# Fitting a minibinder to a dihydrofolate reductase family protein

The chemical problem at this site is that greasy and polar groups sit close together. The target, a dihydrofolate reductase family protein from Alcanivoracaceae, offers a helical face of alanine, leucine and phenylalanine, bordered by histidines and loops. A binder has to cover nonpolar surface without stranding polar groups that give up their water.

Target sequence: MAHVIHSINATLSGRCHHLESLVDDAHHQYAIDLVTAADALILGAHTFALFDAFWPAAVNRQDLPANTVALARAFARTPKYVVSAKPVETAWENTVHLPGPDLTLLANTLRTIAGSAVLFGSPGLASAMMNAALINEVHLLSQPIIGTEGPQAYAGLHERVDLALVEARPFPSGVVLLTYSVIEKRSAQ

Starting binder: MTEREWKMVERTLGILIDRIFELDDQIDNLPAGEVERRAELEAQKAEAKERLQAVKDYQEEAGKQ

In silico complex, binder last:
Amino acid sequence: MAHVIHSINATLSGRCHHLESLVDDAHHQYAIDLVTAADALILGAHTFALFDAFWPAAVNRQDLPANTVALARAFARTPKYVVSAKPVETAWENTVHLPGPDLTLLANTLRTIAGSAVLFGSPGLASAMMNAALINEVHLLSQPIIGTEGPQAYAGLHERVDLALVEARPFPSGVVLLTYSVIEKRSAQ
Amino acid sequence: MTEREWKMVERTLGILIDRIFELDDQIDNLPAGEVERRAELEAQKAEAKERLQAVKDYQEEAGKQ
Repeated sequence: MAHVIHSINATLSGRCHHLESLVDDAHHQYAIDLVTAADALILGAHTFALFDAFWPAAVNRQDLPANTVALARAFARTPKYVVSAKPVETAWENTVHLPGPDLTLLANTLRTIAGSAVLFGSPGLASAMMNAALINEVHLLSQPIIGTEGPQAYAGLHERVDLALVEARPFPSGVVLLTYSVIEKRSAQ
Repeated sequence: MTEREWKMVERTLGILIDRIFELDDQIDNLPAGEVERRAELEAQKAEAKERLQAVKDYQEEAGKQ
């Protein structure tokens, strides 16, 4: 059973917009370490389209910073599971479409993974996965921004979920990495 | 390509993808029978996809040098 980590950039206002994040060298290194340790990536359709448009082209670019190329190579080699209602068209290697919105196929896939899986952004998919108790850990990259754009993180959550703080680490940019473990709710037997 | 140009390309790709997803959402929520409105939204989506490919082509050409 995979240990599922949700990594999400959010502003002080709780909004998740890919254009309202600060990415410094510490942020790049965090992402490289996270993806390098992961056995799988999980992406919703919108986040996948964003990644697919940029990262495959960066793999062999000598005119890009070394940490950008390293991250691009980590994304390329890692199996990517795209959860979406419609199939995705892509030439990006190691990509598998898992039909949604039913999470049965995703849950079955996660049972076959012994290590970690990382969900990037994807606030709608993240809500659905949290409602299904499929997320074990949350990495909140808290942006020093009071943002007005983008969806609210976890807006689709049905019930309160309690978290335990594992680590808080500030980056030079003013971003704070907040690592939480998800406190499991007990089901009736 | 400079760091500034690299970031501008990434931003442009993101804006176009946001637009495509916004148009898809509008098309998916369009009432049945709105034939002209659907065709207009599909044309806007096709144009956004064309622009997206042009930016990707530019990015690829710049990387060859």

The binder has 65 residues and meets the target mainly through helix 1, with further contacts from helix 2. All structures and binding effects here are inferred by computation, not observed in experiments.

## Along the face of helix 1

Given methionine in place of the binder's Trp6, the variant is expected to roughly equal the starting design in binding. The tryptophan, early in helix 1, rests on target Phe54 and Leu64, while methionine only grazes Leu64. The large ring seems dispensable here, but the start remains the best design so far.

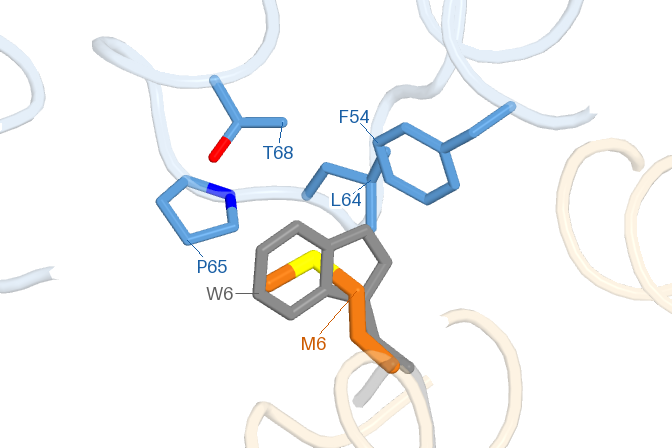
Methionine (orange) in place of binder Trp6 (gray), with target Phe54, Leu64, Pro65 and Thr68 (blue). The close-ups each come from a single predicted structure, whose polar contacts are dashed; some don't hold up in repeat predictions, and the text doesn't count them.

With serine in place of Asp18 and valine in place of Ala62, the computed outcome is negative for binding. Asp18, in helix 1, hydrogen-bonds to target His18 and His46 and lies against the former; serine keeps only the His46 bond. Position 62, in helix 2, just brushes target Arg61 either way. Losing the histidine contact is a plausible cause, though this variant cannot separate the two changes.

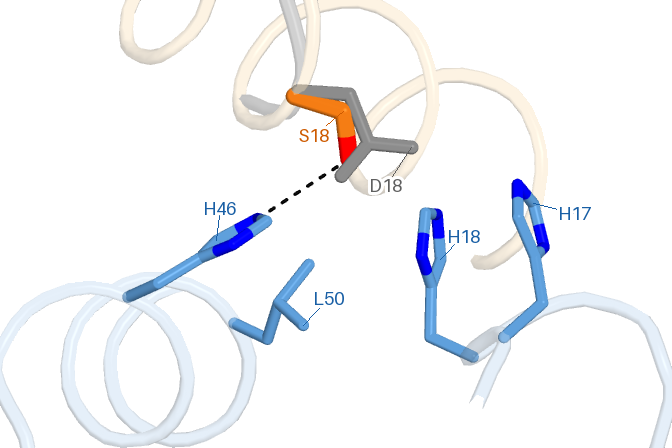
Serine in place of binder Asp18, with target His17, His18, His46 and Leu50.

When you put leucine in place of Asp18, predicted affinity falls sharply. Leucine still leans on target His18 but cannot hydrogen-bond to either histidine, which suggests that filling this space is not enough.

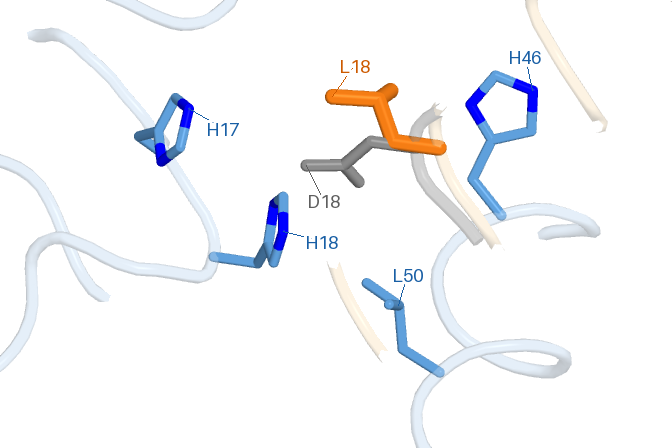
Leucine in place of binder Asp18, with target His17, His18, His46 and Leu50.

For histidine in place of Leu13, the modelled binding outlook is negative. This helix 1 leucine covers target Ala53 and Phe54. Histidine stays against Ala53 and hydrogen-bonds to its backbone, but leaves Phe54, while binder Trp6 picks up target Ala57. The new contacts apparently cannot repay the lost nonpolar packing.

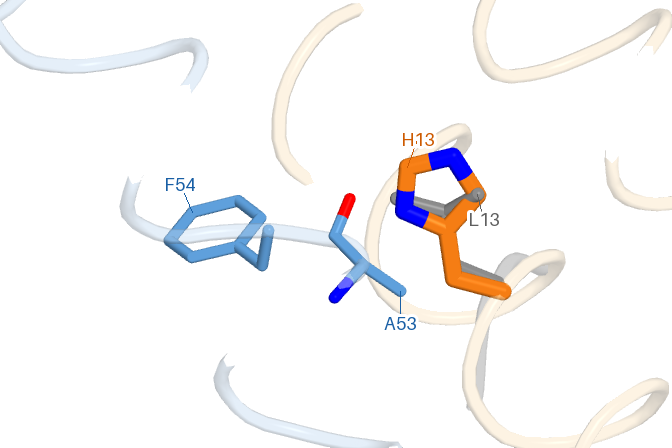
Histidine in place of binder Leu13, with target Ala53 and Phe54.

With serine in place of Phe21, computed affinity goes down. Farther along helix 1, the ring spreads over target Ala45, His46 and Ala49, whereas serine scarcely reaches His46. Binder Asp18 gains a hydrogen bond to target His17, but that seems a poor trade for uncovering the alanines.

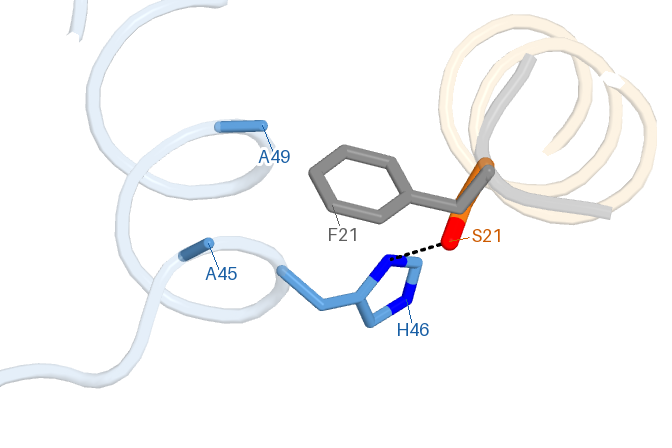
Serine in place of binder Phe21, with target Ala45, His46 and Ala49.

## The binder's N-terminus

Histidine in place of Met1 probably leaves the binder holding on just as tightly, as modelled. Met1 makes a backbone hydrogen bond to target Asp63. Histidine finds no stable contact, although binder Thr2 now rests against Asp63, so this terminal loop looks forgiving. Met1 stays.

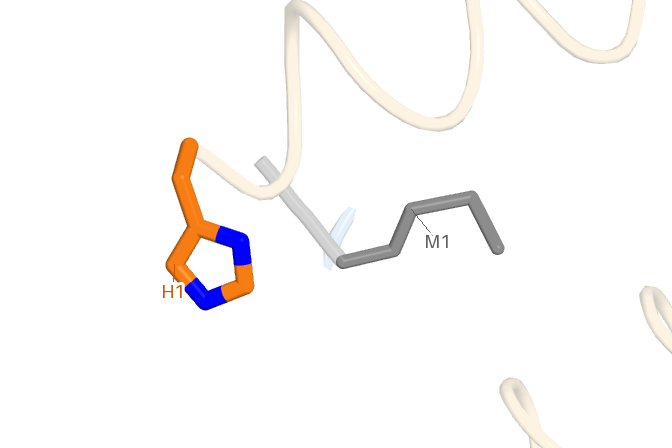
Histidine in place of binder Met1, with the old binder laid onto the new pose and no target residue near enough to draw.

## Around the target's histidines and alanines

Given asparagine in place of Phe21, the variant is expected to fall short of the best design so far. Of the ring's partners, asparagine keeps only target His46. Binder Asp25 gains a hydrogen bond to that histidine as Asp18 loses its own, and binder Arg11 leaves target Leu19. The smaller polar group seems to unsettle the wider interface.

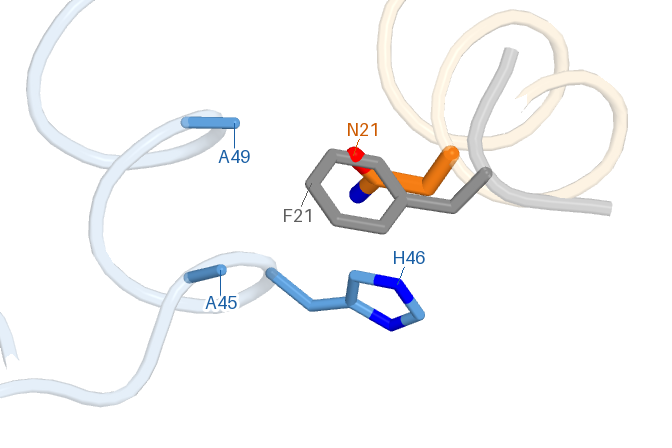
Asparagine in place of binder Phe21, with target Ala45, His46 and Ala49.

For valine in place of Ile17, the computed outcome is positive for binding. Both side chains sit against target Ala49 and Leu50, so the contacts do not explain the gain. Being one carbon smaller, valine may simply fit more comfortably between the helices. This variant becomes the best design so far.

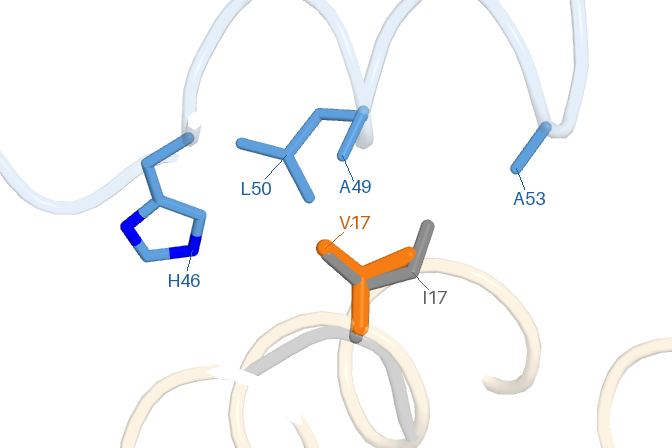
Valine in place of binder Ile17, with target His46, Ala49, Leu50 and Ala53.

When you put glutamate in place of Phe21, predicted affinity drops steeply. Glutamate touches and hydrogen-bonds to target His46 but abandons Ala45 and Ala49. As with serine and asparagine, the alanines lose their cover, and stripping water from a charged group may add to the cost.

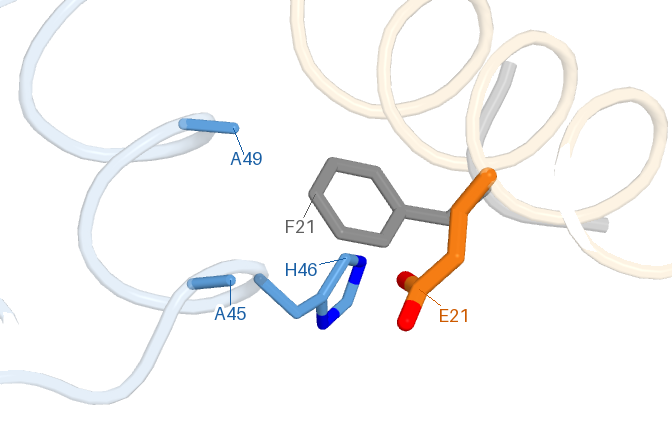
Glutamate in place of binder Phe21, with target Ala45, His46 and Ala49.

The modelled binding outlook for valine in place of Ile15 is neutral. This helix 1 isoleucine only skims target His18 and Leu19, and valine skims Leu19 alone. Such a peripheral position presumably has little to lose, and Ile15 is retained.

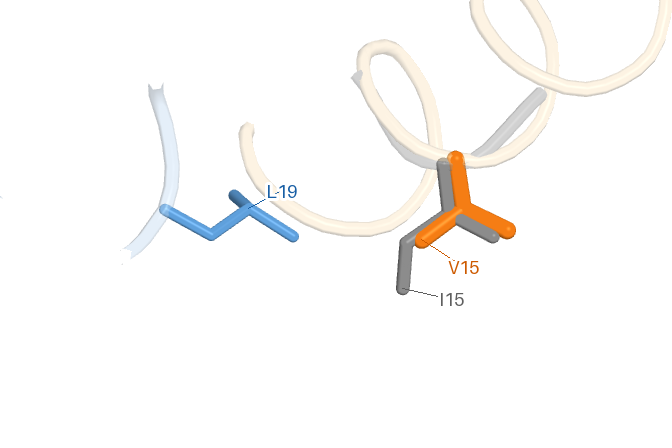
Valine in place of binder Ile15, with target Leu19.

With glutamate in place of Asp18, computed affinity declines. The charge, the packing on target His18 and the hydrogen bond to His46 all survive, but the hydrogen bond to target His18 does not. The extra methylene likely misplaces the carboxylate for bridging both rings.

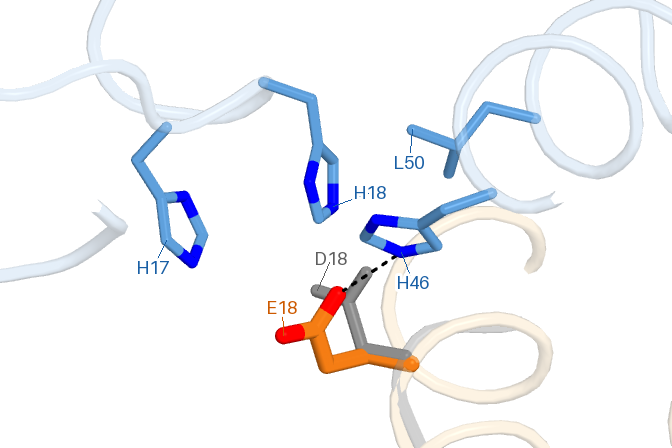
Glutamate in place of binder Asp18, with target His17, His18, His46 and Leu50.

Leucine in place of Asp18, now alongside Val17, is predicted to leave the binder gripping far less tightly. This time leucine settles on target Leu50, and binder Trp6 gains a contact with target Thr68. Both histidine hydrogen bonds are again missing, and a greasy neighbor apparently offers no substitute.

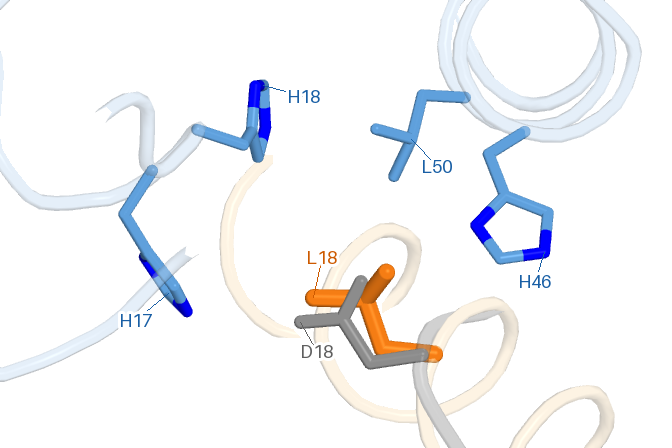
Leucine in place of binder Asp18 in the Val17 design, with target His17, His18, His46 and Leu50.

Given aspartate in place of Leu13 and glutamate in place of Val17, the variant is expected to fall far short of the best design so far. The original pair covers target Ala49, Leu50, Ala53 and Phe54; with the acids, no reliable bound arrangement emerges. Burying charges on this nonpolar strip is probably costly, though neither change can be blamed individually.

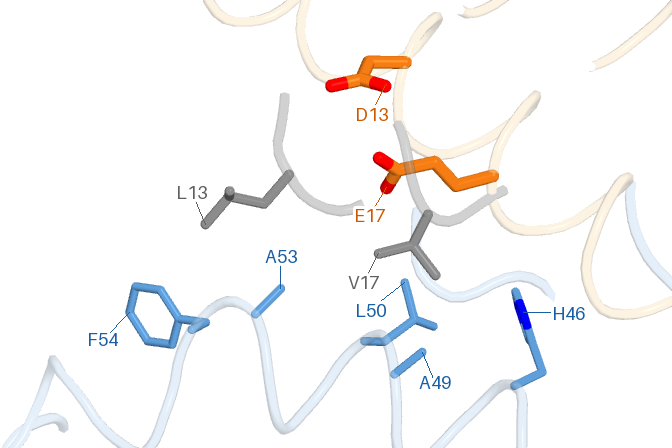
Aspartate in place of binder Leu13 and glutamate in place of Val17, with target His46, Ala49, Leu50, Ala53 and Phe54.

## The target's Phe54 patch and Arg61 loop

With methionine in place of Glu10, the computed effect on binding is positive. Both lie against target Phe54 from helix 1, but an uncharged thioether plausibly suits an aromatic ring better than a carboxylate does. Helix 2 adjusts too: binder Gln59 trades its backbone hydrogen bond to target Arg61 for side-chain bonds to Arg61 and the Ala53 backbone, and binder Glu60 meets target Ala57. Met10 joins Val17 in the best design so far.

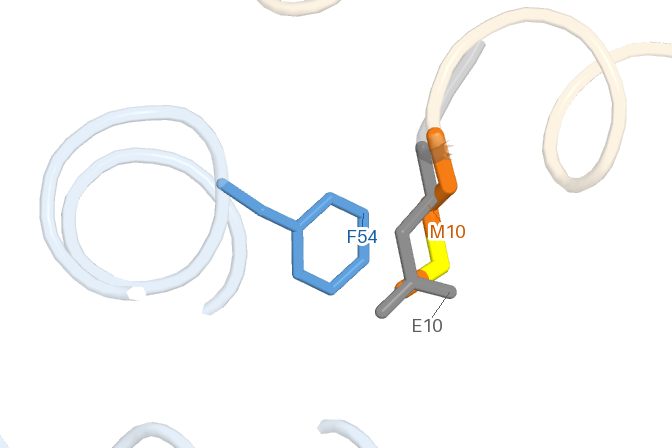
Methionine in place of binder Glu10, with target Phe54.

When you put methionine in place of Trp6 and phenylalanine in place of Gln59, predicted affinity rises. Met6 keeps the tryptophan's current partners, target Phe54, Leu64 and Pro65, and adds Thr68. Phe59 gives up glutamine's side-chain hydrogen bonds to nestle among target Phe54, Ala57, Arg61 and Leu64, with its backbone bonding to Arg61.

Elsewhere, binder Glu3 reaches target Pro65, while binder Lys56 loses a salt bridge to target Asp52 and Glu60 leaves Ala57. Fuller nonpolar packing seems to outweigh those losses. Met6 alone was neutral earlier, which hints at Phe59, but the surroundings have since changed and the two may cooperate. Both are carried forward.

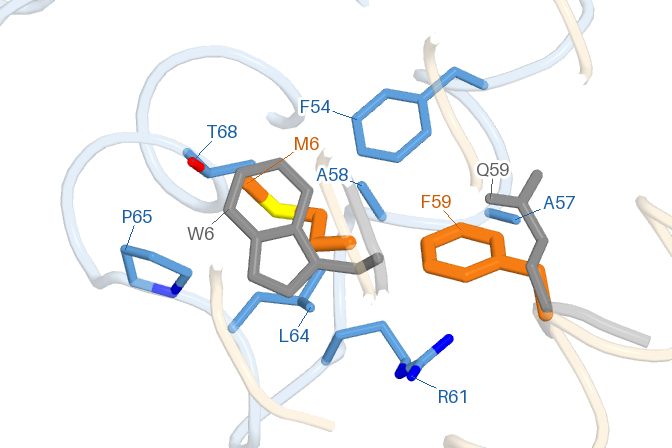
Methionine in place of binder Trp6 and phenylalanine in place of Gln59, with target Phe54, Ala57, Arg61, Leu64, Pro65 and Thr68.

For asparagine in place of Phe59, the modelled binding outlook is negative. Asparagine keeps the backbone hydrogen bond to target Arg61 and adds one from its side chain, but the ring's packing disappears, as does the contact between binder Glu3 and target Pro65. This supports the idea that nonpolar bulk matters at position 59.

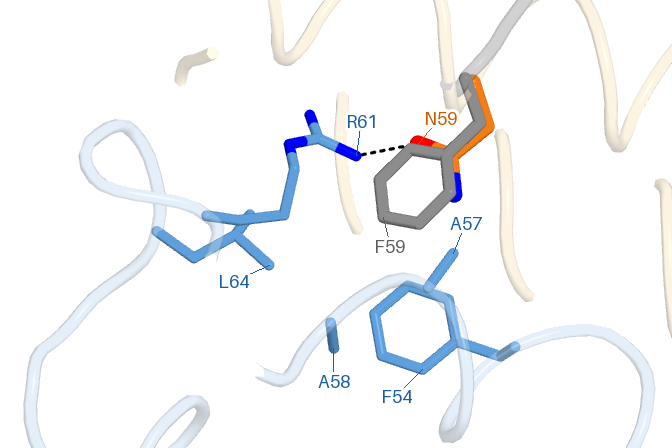
Asparagine in place of binder Phe59, with target Phe54, Ala57, Ala58, Arg61 and Leu64.

## What this target wants

The best design overall carries Met6, Met10, Val17 and Phe59. It is predicted to bind far better than the start, with a confidently modelled interface.

Final binder: MTEREMKMVMRTLGILVDRIFELDDQIDNLPAGEVERRAELEAQKAEAKERLQAVKDYFEEAGKQ

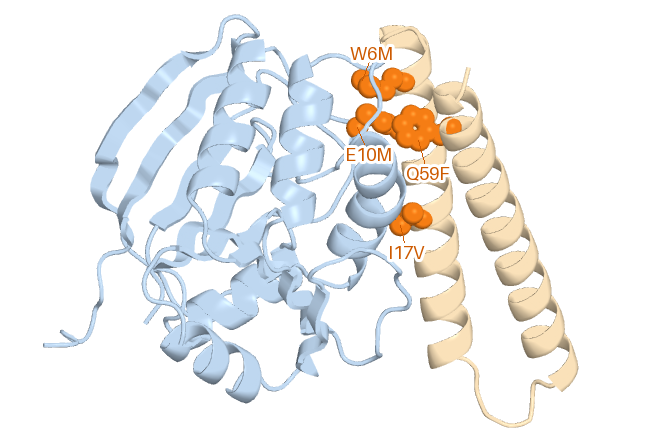
The final complex, with the target pale blue, the binder pale orange and the side chains that differ from the start as orange spheres.

The predictions favor a continuous nonpolar face. Binder Met6, Met10, Leu13 and Phe59 surround target Phe54, with Phe59 also reaching the Arg61 and Leu64 loop. Position 17 prefers compact valine against target Ala49 and Leu50, and position 21 does best with phenylalanine across target Ala45, His46 and Ala49.

The polar anchor they favor is binder Asp18, whose short side chain bridges target His18 and His46. Binder Asp28 also keeps its salt bridge to target Lys86, though no variant tests it. Binder positions 1 and 15 tolerate the changes tried.

Going by these predictions, avoid lengthening or removing the acid at binder position 18, placing acids at 13 and 17 together, or trading the nonpolar side chains at 13, 21 and 59 for polar ones, even when the trade brings a new hydrogen bond.